Student: A proline in a loop of the target, a ThiS family protein from Planctomycetota, lies among the aromatic rings of a nanobody.

The target is: MKLRVKYTAQLRSAIKRAEEVIDLPDGSPLSALLIHLANRHDSGRPHLLSDAGQAHASLLVVVNESAVSARDASSVQLCDGDVVLLLPPIAGG

The starting nanobody, numbered sequentially, is: QVQLVESGGGLVQAGGSLRLSCAASGFTVSTAHMYWYRQAPGKEREWVAAISPSGGGGDYADSVKGRFTISRDNAKNTVYLQMNSLKPEDTAVYYCYVDDKGQYWGQGTQVTVSA

Here is the predicted structure of the unmutated complex.
């Protein structure tokens, strides 16, 4: 399946792009996307994952305009064509 | 070269158990996120379970929570899926998957659960 990922704030600066299309296995959860992005973009990893390899607790994720908790990343099912917006903490965060 | 080889599939009666194995080579399972997916005939592939590298627990799809357990043996470089209380709906080809500097699949192992 193909996903459109959008980066903001220090994540956009670290990765040096505003958005990209990502290909993942059909039926993949949001956690699989975050892990894929961390592996694809070493500079973005500290914003995406904790040291333990879990979704970073301060990352806000919006899937098709619905905010989801990074703690629930394994429970959030992604679909082909989904738009995923990644918002790390803003302004002094 | 990354390789994943699944085994342990077979035919089992409803309510039974199976343990699947995924032997890995070309990378170390302890440092990777490892996954199980399945595909039933005529259906899209779906995620089943994942295991985190740093001693994190397993995560599961809602349809298998409480029945399936993902684990690993780092000395054997192998990931397991213990499947208990099997249902006919669990009939599928089960695939091991890793996303670690590339996306790699095993060839799959067939699990068939008869009523």
């Amino acid at each position: 399946m193909k996903l459109r990922v959008k980066y903001t704030a220090q994540l956009r600066s670290a990765i040096k792009r505003a958005e990209e299309v990502i290909d993942l296995p059909d039926g993949s959860p949001l956690s699989a996307l975050l892990i894929h992005l961390a592996n694809r973009h070493d500079s973005g990893r500290p914003h995406l994952l904790s040291d333990a390899g879990q979704a970073h607790a301060s990352l806000l994720v919006v899937v098709n305009e619905s905010a989801v908790s990074a703690r629930d990343a394994s429970s959030v099912q992604l679909c082909d064509g989904d738009v995923v917006l990644l918002l790390p903490p803003i302004a002094g965060g | 070269q990354v390789q994943l080889v699944e085994s342990g599939g077979g035919l089992v009666q409803a309510g039974g158990s199976l343990r699947l194995s995924c032997a890995a080579s070309g990378f170390t399972v302890s440092t990777a996120h490892m996954y199980w997916y399945r595909q039933a005939p005529g259906k899209e592939r779906e995620w089943v379970a994942a295991i985190s590298p740093s001693g994190g627990g397993g995560d599961y799809a809602d349809s298998v929570k409480g029945r399936f357990t993902i684990s690993r043996d780092n000395a054997k470089n192998t990931v397991y899926l213990q499947m208990n209380s099997l249902k006919p709906e669990d009939t599928a080809v089960y695939y091991c998957y890793v996303d670690d500097k590339g996306q790699y699949w095993g060839q799959g192992t067939q699990v068939t659960v008869s009523a």

Tutor: That is the target's Pro25, against the binder's Tyr37, Tyr97 and Trp105. All structures and changes in binding here are computed, and none is confirmed by measurement.

Student: The binder's Asp99, in CDR3, packs against the target's His36 and hydrogen-bonds to it, while its backbone bonds to Asn39. Will D99Y let it engage more strongly?

Tutor: No, far less strongly, by prediction. No reliable pose emerges. A bulky ring probably cannot replace a short carboxylate beside that helix.

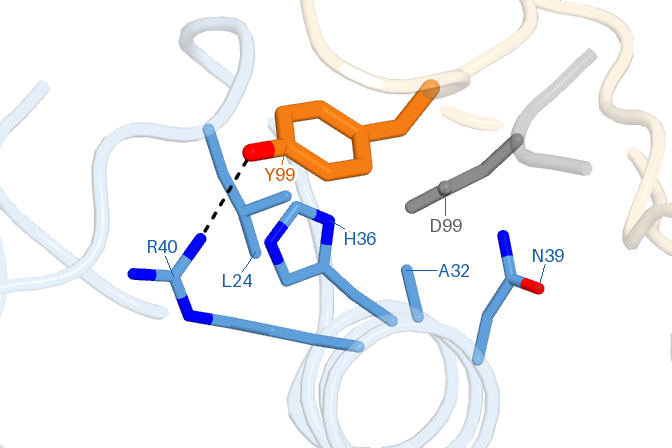
D99Y near the target's His36 and Asn39, with the old side chain gray, the new one orange and target residues blue. Throughout, dashed lines are the polar contacts of just the one model drawn; the text goes by what most predictions agree on, which may be fewer bonds.

Student: Tyr35 in CDR1 rests on the target's Ala32, and Ser52 in CDR2 hydrogen-bonds to its Gln54. Y35N/S52V: gain, loss, or wash?

Tutor: A predicted gain, making this the working design. Asn35 has no steady partner, while Val52 packs against the target's Gly53. The binder's Trp47 gains a backbone hydrogen bond with Gly27, and its Glu44 no longer sits near the like-charged Asp26. Better seating may explain it, but neither replacement can claim the credit alone.

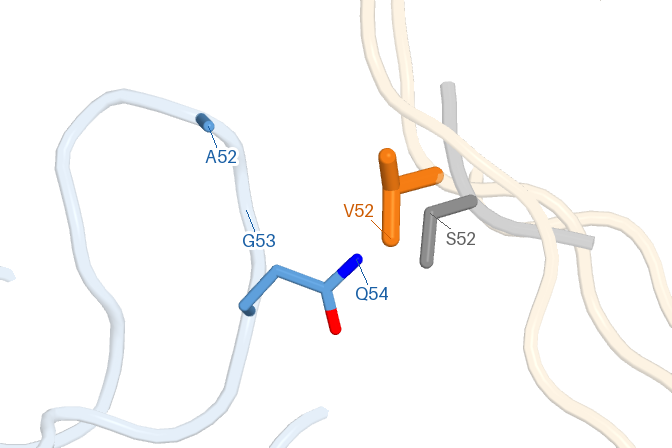
S52V beside the target's Ala52, Gly53 and Gln54.

Student: Pro53 and Gly56 in CDR2 graze the target's Ala52, and Tyr97 in CDR3 lies on its Pro25. Suppose we introduce P53V/G56L/Y97Q?

Tutor: Predicted binding weakens sharply, with no trustworthy pose. Losing a ring against proline could be responsible, as could reshaping CDR2.

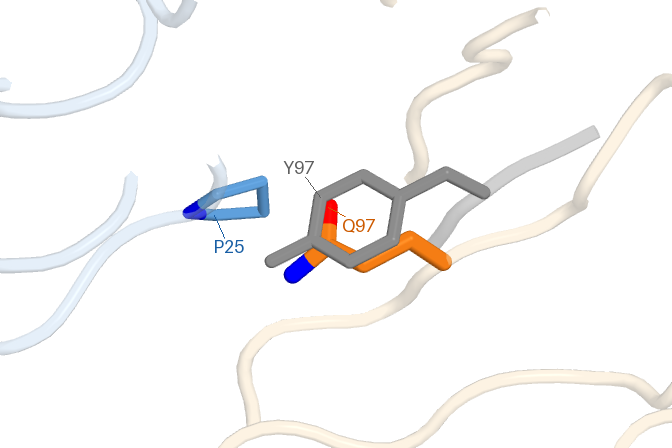
Y97Q at the target's Pro25.

Student: In CDR2, Gly57 has no steady contact and Asp59 hydrogen-bonds to the target's Ser74. Would G57L/D59E/Y97F, which also alters that ring on Pro25, improve the working design?

Tutor: Yes, a predicted improvement, and we carry it forward. Leu57 brushes the target's Gln54, and the longer Glu59 hydrogen-bonds to Gln54 while packing against Ser74. Phe97 still covers Pro25. The extra reach in CDR2 plausibly helps.

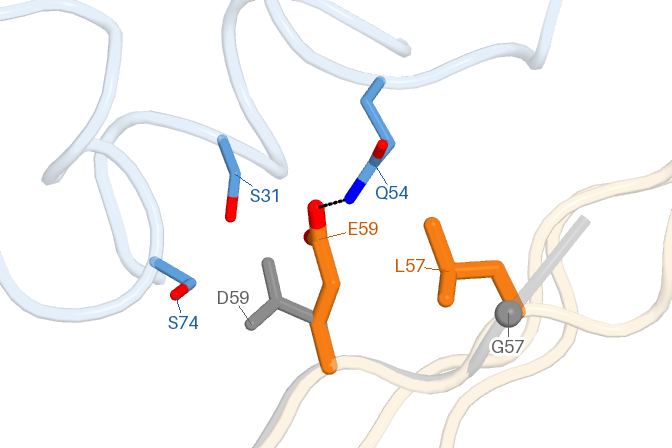
D59E and G57L near the target's Ser31, Gln54 and Ser74.

Student: How do you rate E59Q/D99L/D100Y? Glu59 and Asp99 hold the target's Gln54 and His36, while Asp100 in CDR3 just reaches its Asn39.

Tutor: Very harmful, the prediction says, and it offers no credible pose. Removing acids from separate polar contacts may be too much, though the blame cannot be divided.

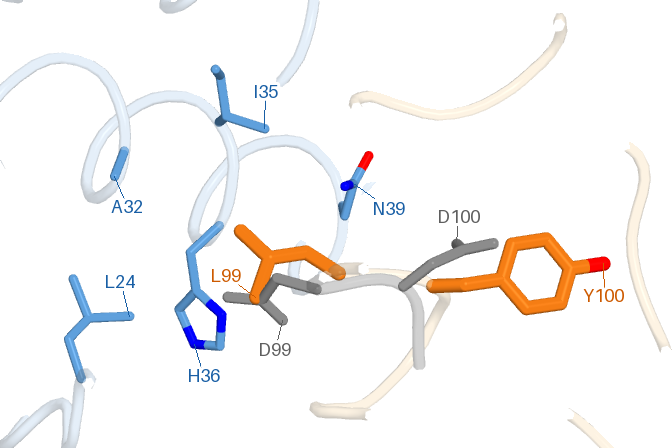
D99L and D100Y near the target's His36 and Asn39.

Student: Val52 packs on the target's Gly53, while Pro53 and Leu57 skim its Ala52 and Gln54. Will V52G/P53R/L57G strengthen engagement?

Tutor: No, it is predicted to be far weaker. Neither glycine holds a contact. Arg53 hydrogen-bonds to the target's Asn39 but approaches its positive Arg45. The binder's His33 loses Gly53, and Glu59 loses its bond to Gln54. Repulsion and lost packing probably outweigh the new bond.

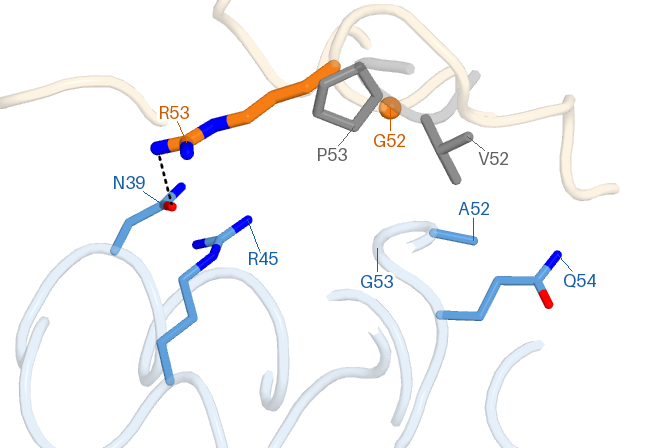
P53R and V52G near the target's Asn39, Arg45 and Gly53.

Student: Thr31 in CDR1 has no steady partner, Leu57 brushes the target's Gln54, and Phe97 covers its Pro25. T31K/L57G/F97Y: gain, loss, or wash?

Tutor: A computed loss. Lys31 and Gly57 make no lasting contact, and Tyr97 keeps Pro25. Glu59 again loses its bond to Gln54, which casts suspicion on the shared L57G.

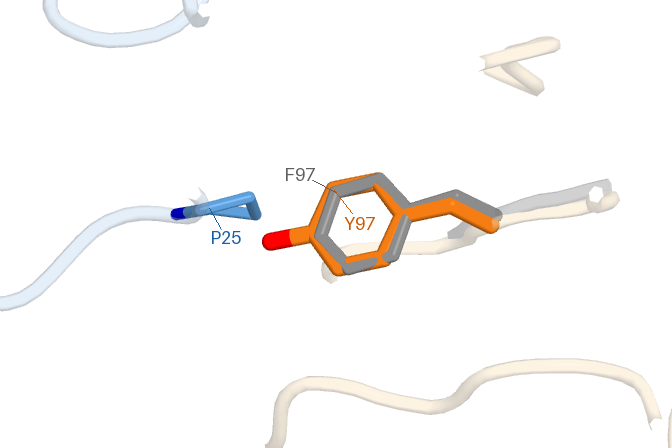
F97Y against the target's Pro25.

Student: Ser54 in CDR2 lightly touches the target's Asp51 and Ala52. What would S54N do?

Tutor: Probably little at all, by prediction, so we keep serine. Asn54 finds no steady partner, suggesting those light contacts matter little.

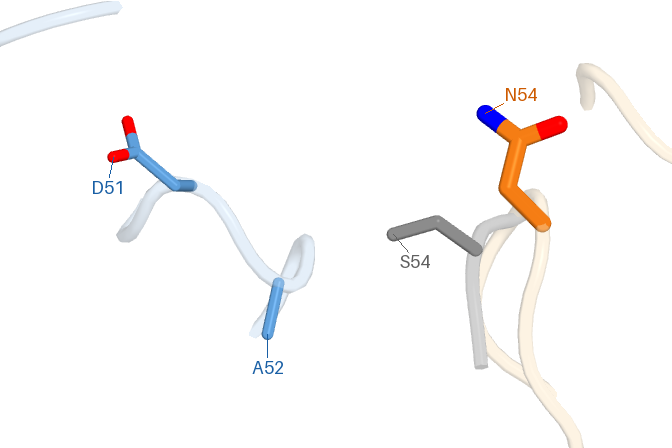
S54N near the target's Asp51 and Ala52.

Student: His33 in CDR1 packs against the target's Ile35 and Gly53 and hydrogen-bonds to the Gly53 backbone. Would swapping in H33L improve our hit?

Tutor: No, a predicted setback. Leu33 packs on the target's Ile35, His36 and Asn39, and the pose shifts. Despite new contacts elsewhere, Trp47 and Glu59 leave the target's Ser74, and the Gln54 bond goes. Leucine cannot hydrogen-bond through its side chain, so the binder may lose a locating pin.

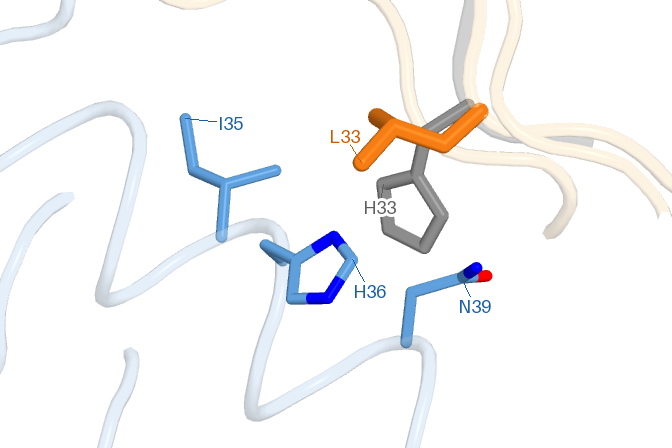
H33L near the target's Ile35, His36 and Asn39, with the old binder laid onto the new pose.

Student: Rate H33Y/V52I/E59S. His33 and Val52 both meet the target's Gly53, and Glu59 spans its Gln54 and Ser74.

Tutor: Most likely very harmful to modelled binding. Tyr33 bonds to the target's Ala32 backbone instead, Ile52 packs on Ile35 and Gly53, and Ser59 only grazes Ile35. The binder's Asp99 also loses its backbone bond to Asn39. Serine seems too short to do glutamate's job, and tyrosine may be too long for histidine's.

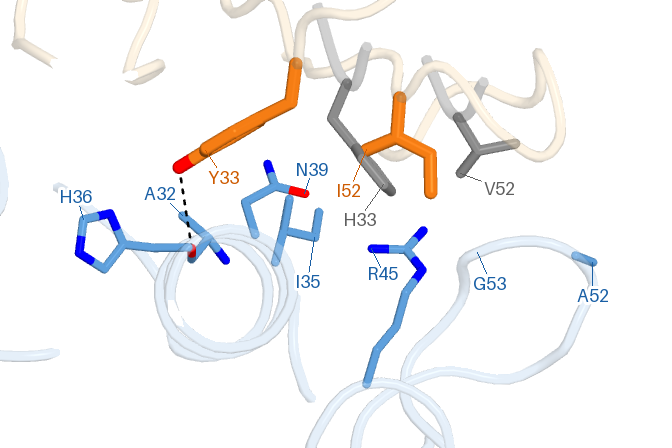
H33Y and V52I near the target's Ala32, Ile35 and Gly53.

Student: Ser54 and Leu57 lightly touch the target's loop from Asp51 to Gln54, and Phe97 sits on its Pro25. Will S54A/L57T/F97I engage more strongly?

Tutor: No, far less strongly in the prediction, which settles on no convincing pose. Isoleucine lacks a flat face for proline, though the other replacements may contribute.

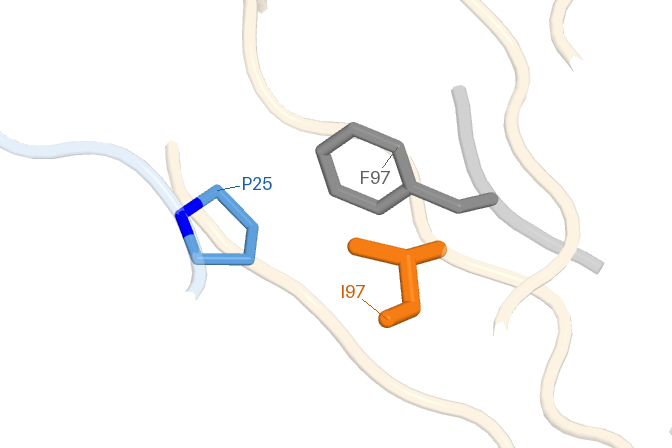
F97I at the target's Pro25.

Student: Now L57G alone, removing that light touch on the target's Gln54. Gain, loss, or wash?

Tutor: A predicted loss. Gly57 has no steady contact, and hydrogen bonds vanish from the binder's Glu59 to Gln54 and from its Asp62 to Ser75. Leucine apparently supports neighbouring contacts, perhaps by steadying CDR2.

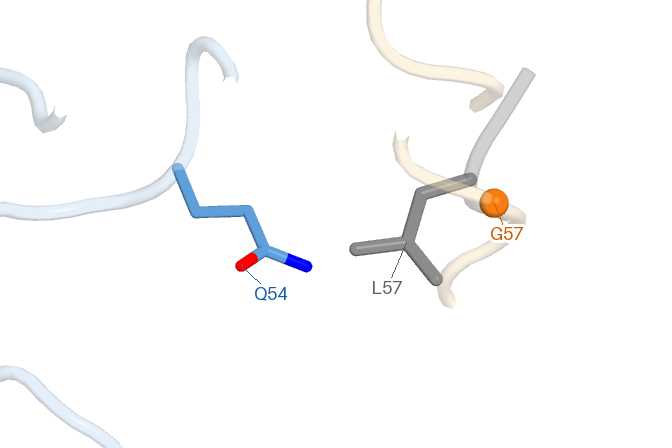
L57G beside the target's Gln54.

Student: Suppose H33V replaces the histidine lying on the target's Ile35 and Gly53?

Tutor: Computed binding falls steeply. Val33 packs on the target's Ile35 and Asn39, and the pose moves off Ser74 and breaks the Gln54 bond, much as with leucine. Greasy packing seems a poor substitute for the Gly53 backbone bond.

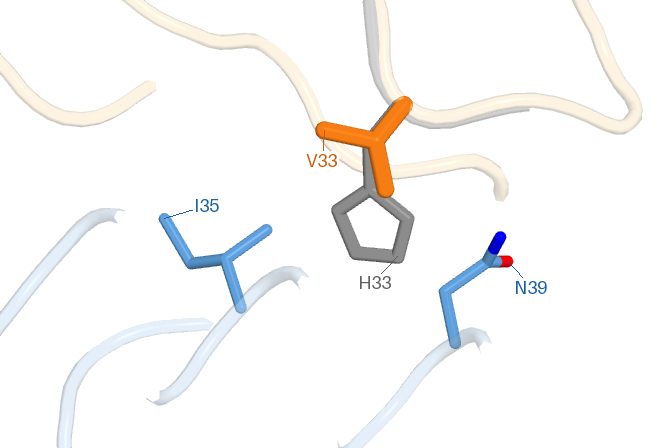
H33V near the target's Ile35 and Asn39, with the old binder laid onto the new pose.

Student: Would H33Y/D100Y improve the working design? It changes that same histidine and the aspartate grazing the target's Asn39.

Tutor: No, a large predicted setback. Tyr33 packs on the target's Ile35, Asn39 and Leu49 and hydrogen-bonds to Arg45, while Tyr100 holds nothing steadily. Glu59 loses both Gln54 and Ser74. The larger ring may find new partners at the cost of the overall fit.

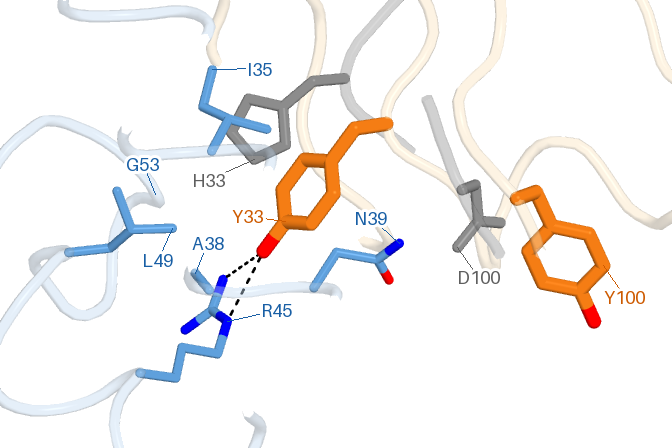
H33Y and D100Y near the target's Ile35, Asn39, Arg45 and Leu49.

Student: Rate V52N/S54A/D99N. Val52 meets the target's Gly53, Ser54 skims its Asp51 and Ala52, and Asp99 holds its His36 and Asn39.

Tutor: Very harmful, as predicted, with no dependable pose. Asparagine keeps aspartate's size without its charge, so charge may matter at position 99, but this trial cannot isolate that.

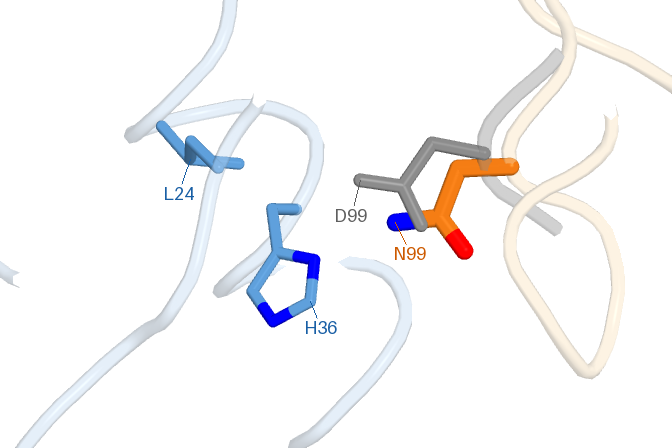
D99N near the target's Leu24 and His36, with the variant laid onto the earlier design's pose.

Student: Pro53 and Leu57 only brush the target's Ala52 and Gln54. Will P53L/L57D give stronger engagement?

Tutor: No, much weaker by prediction. Leu53 packs on the target's Asn39 and bonds to it through the backbone, while Asp57 grazes Ala52. The pose shifts, taking His33 off Gly53 and Trp47 off Ser74. Proline's rigidity may help hold CDR2 in shape, although leucine is lost too.

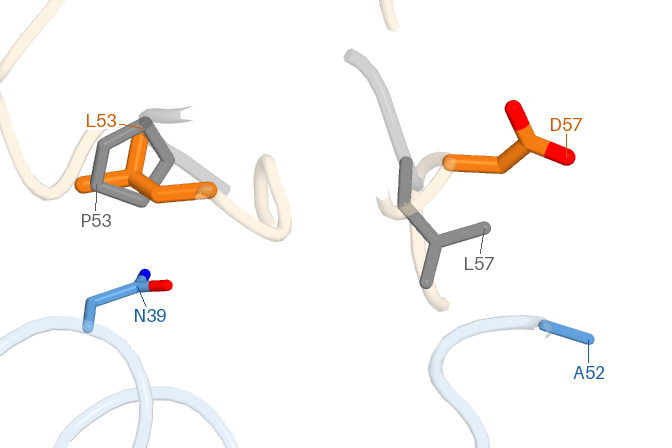
P53L and L57D near the target's Asn39 and Ala52, with the old binder laid onto the new pose.

Student: Val52 packs against the target's Gly53. V52T: gain, loss, or wash?

Tutor: A predicted gain, and it becomes the working design. Thr52 only lightly touches the target's Ala52, Gly53 and Gln54, so the contacts do not explain it. Perhaps a hydroxyl on a valine-like shape suits this polar loop edge.

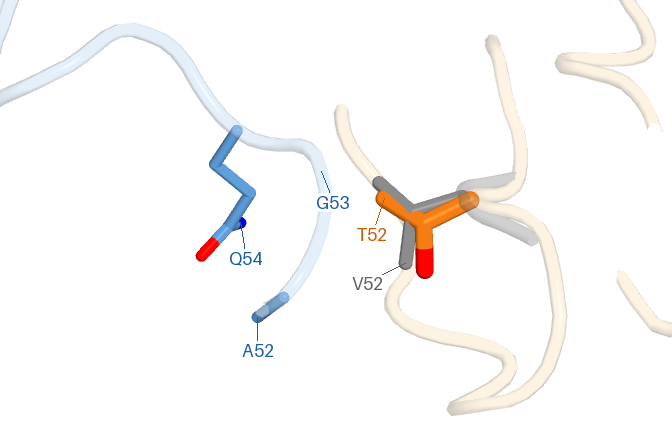
V52T beside the target's Ala52, Gly53 and Gln54.

Student: Suppose H33M puts a flexible side chain where histidine meets the target's Ile35 and Gly53?

Tutor: Binding is expected to weaken greatly, and the placement becomes uncertain. Methionine, like leucine and valine, cannot donate the side-chain hydrogen bond that seems to fix the pose.

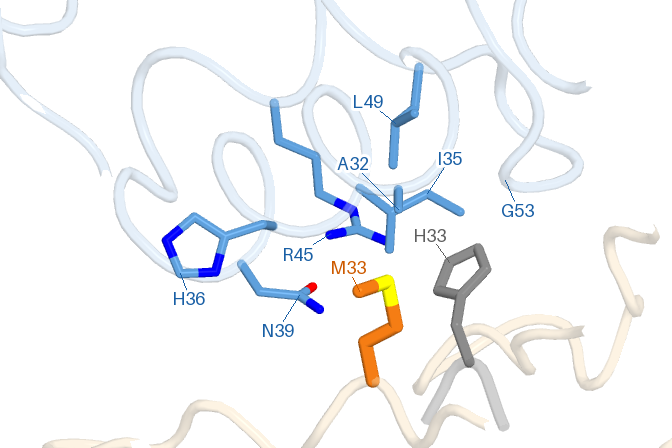
H33M near the target's Ile35 and Gly53.

Student: His33 still holds the target's Gly53 and Ile35, and Leu57 now packs against its Gln54. Would H33Y/L57G improve our hit?

Tutor: No, a major predicted setback. Tyr33 keeps only Ile35, Gly57 has no steady partner, and Glu59 loses its bond to Gln54. Both replacements probably loosen the hold on the same target loop.

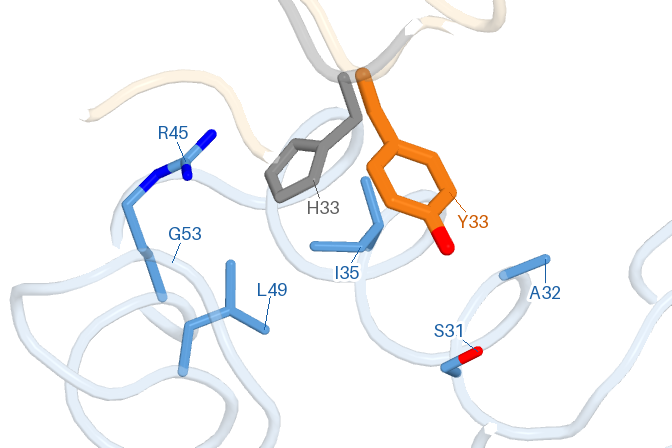
H33Y near the target's Ile35 and Gly53.

Student: Which design comes out best?

Tutor: The one carrying Y35N/S52T/G57L/D59E/Y97F relative to the start. It is predicted to bind far better, with a confidently modelled interface.

Its sequence is: QVQLVESGGGLVQAGGSLRLSCAASGFTVSTAHMNWYRQAPGKEREWVAAITPSGGLGEYADSVKGRFTISRDNAKNTVYLQMNSLKPEDTAVYYCFVDDKGQYWGQGTQVTVSA

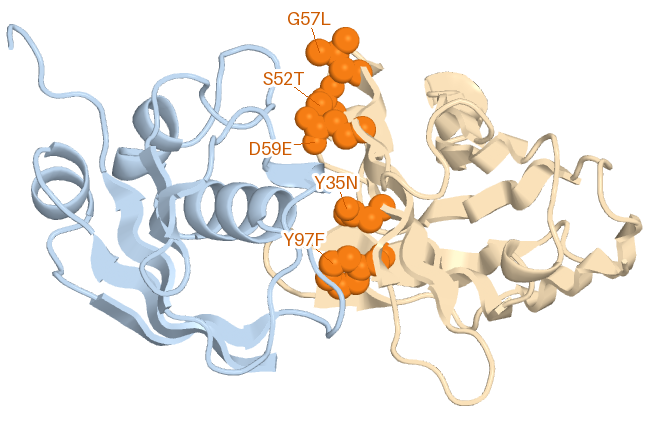
The final complex, with the target pale blue, the binder pale orange and side chains that differ from the start as orange spheres.

Student: What does this target want from a binder?

Tutor: The predictions favor aromatic rings around its Pro25, from the binder's Tyr37, Phe97 and Trp105, with Trp47 against its Pro29 and Ser74. They favor histidine at binder position 33, packing on the target's Ile35 and bonding to its Gly53 backbone, and aspartate at 99 for its His36 and Asn39. In CDR2 they favor a small threonine at 52, leucine at 57 against the target's Gln54, and a glutamate at 59 long enough to span Gln54 and Ser74.

They disfavor aliphatic side chains or tyrosine at 33, glycine at 57 and tyrosine at 99. On the weaker evidence of combined replacements, they also disfavor losing the ring at 97 or the proline at 53, and bringing positive charge near the target's Arg45.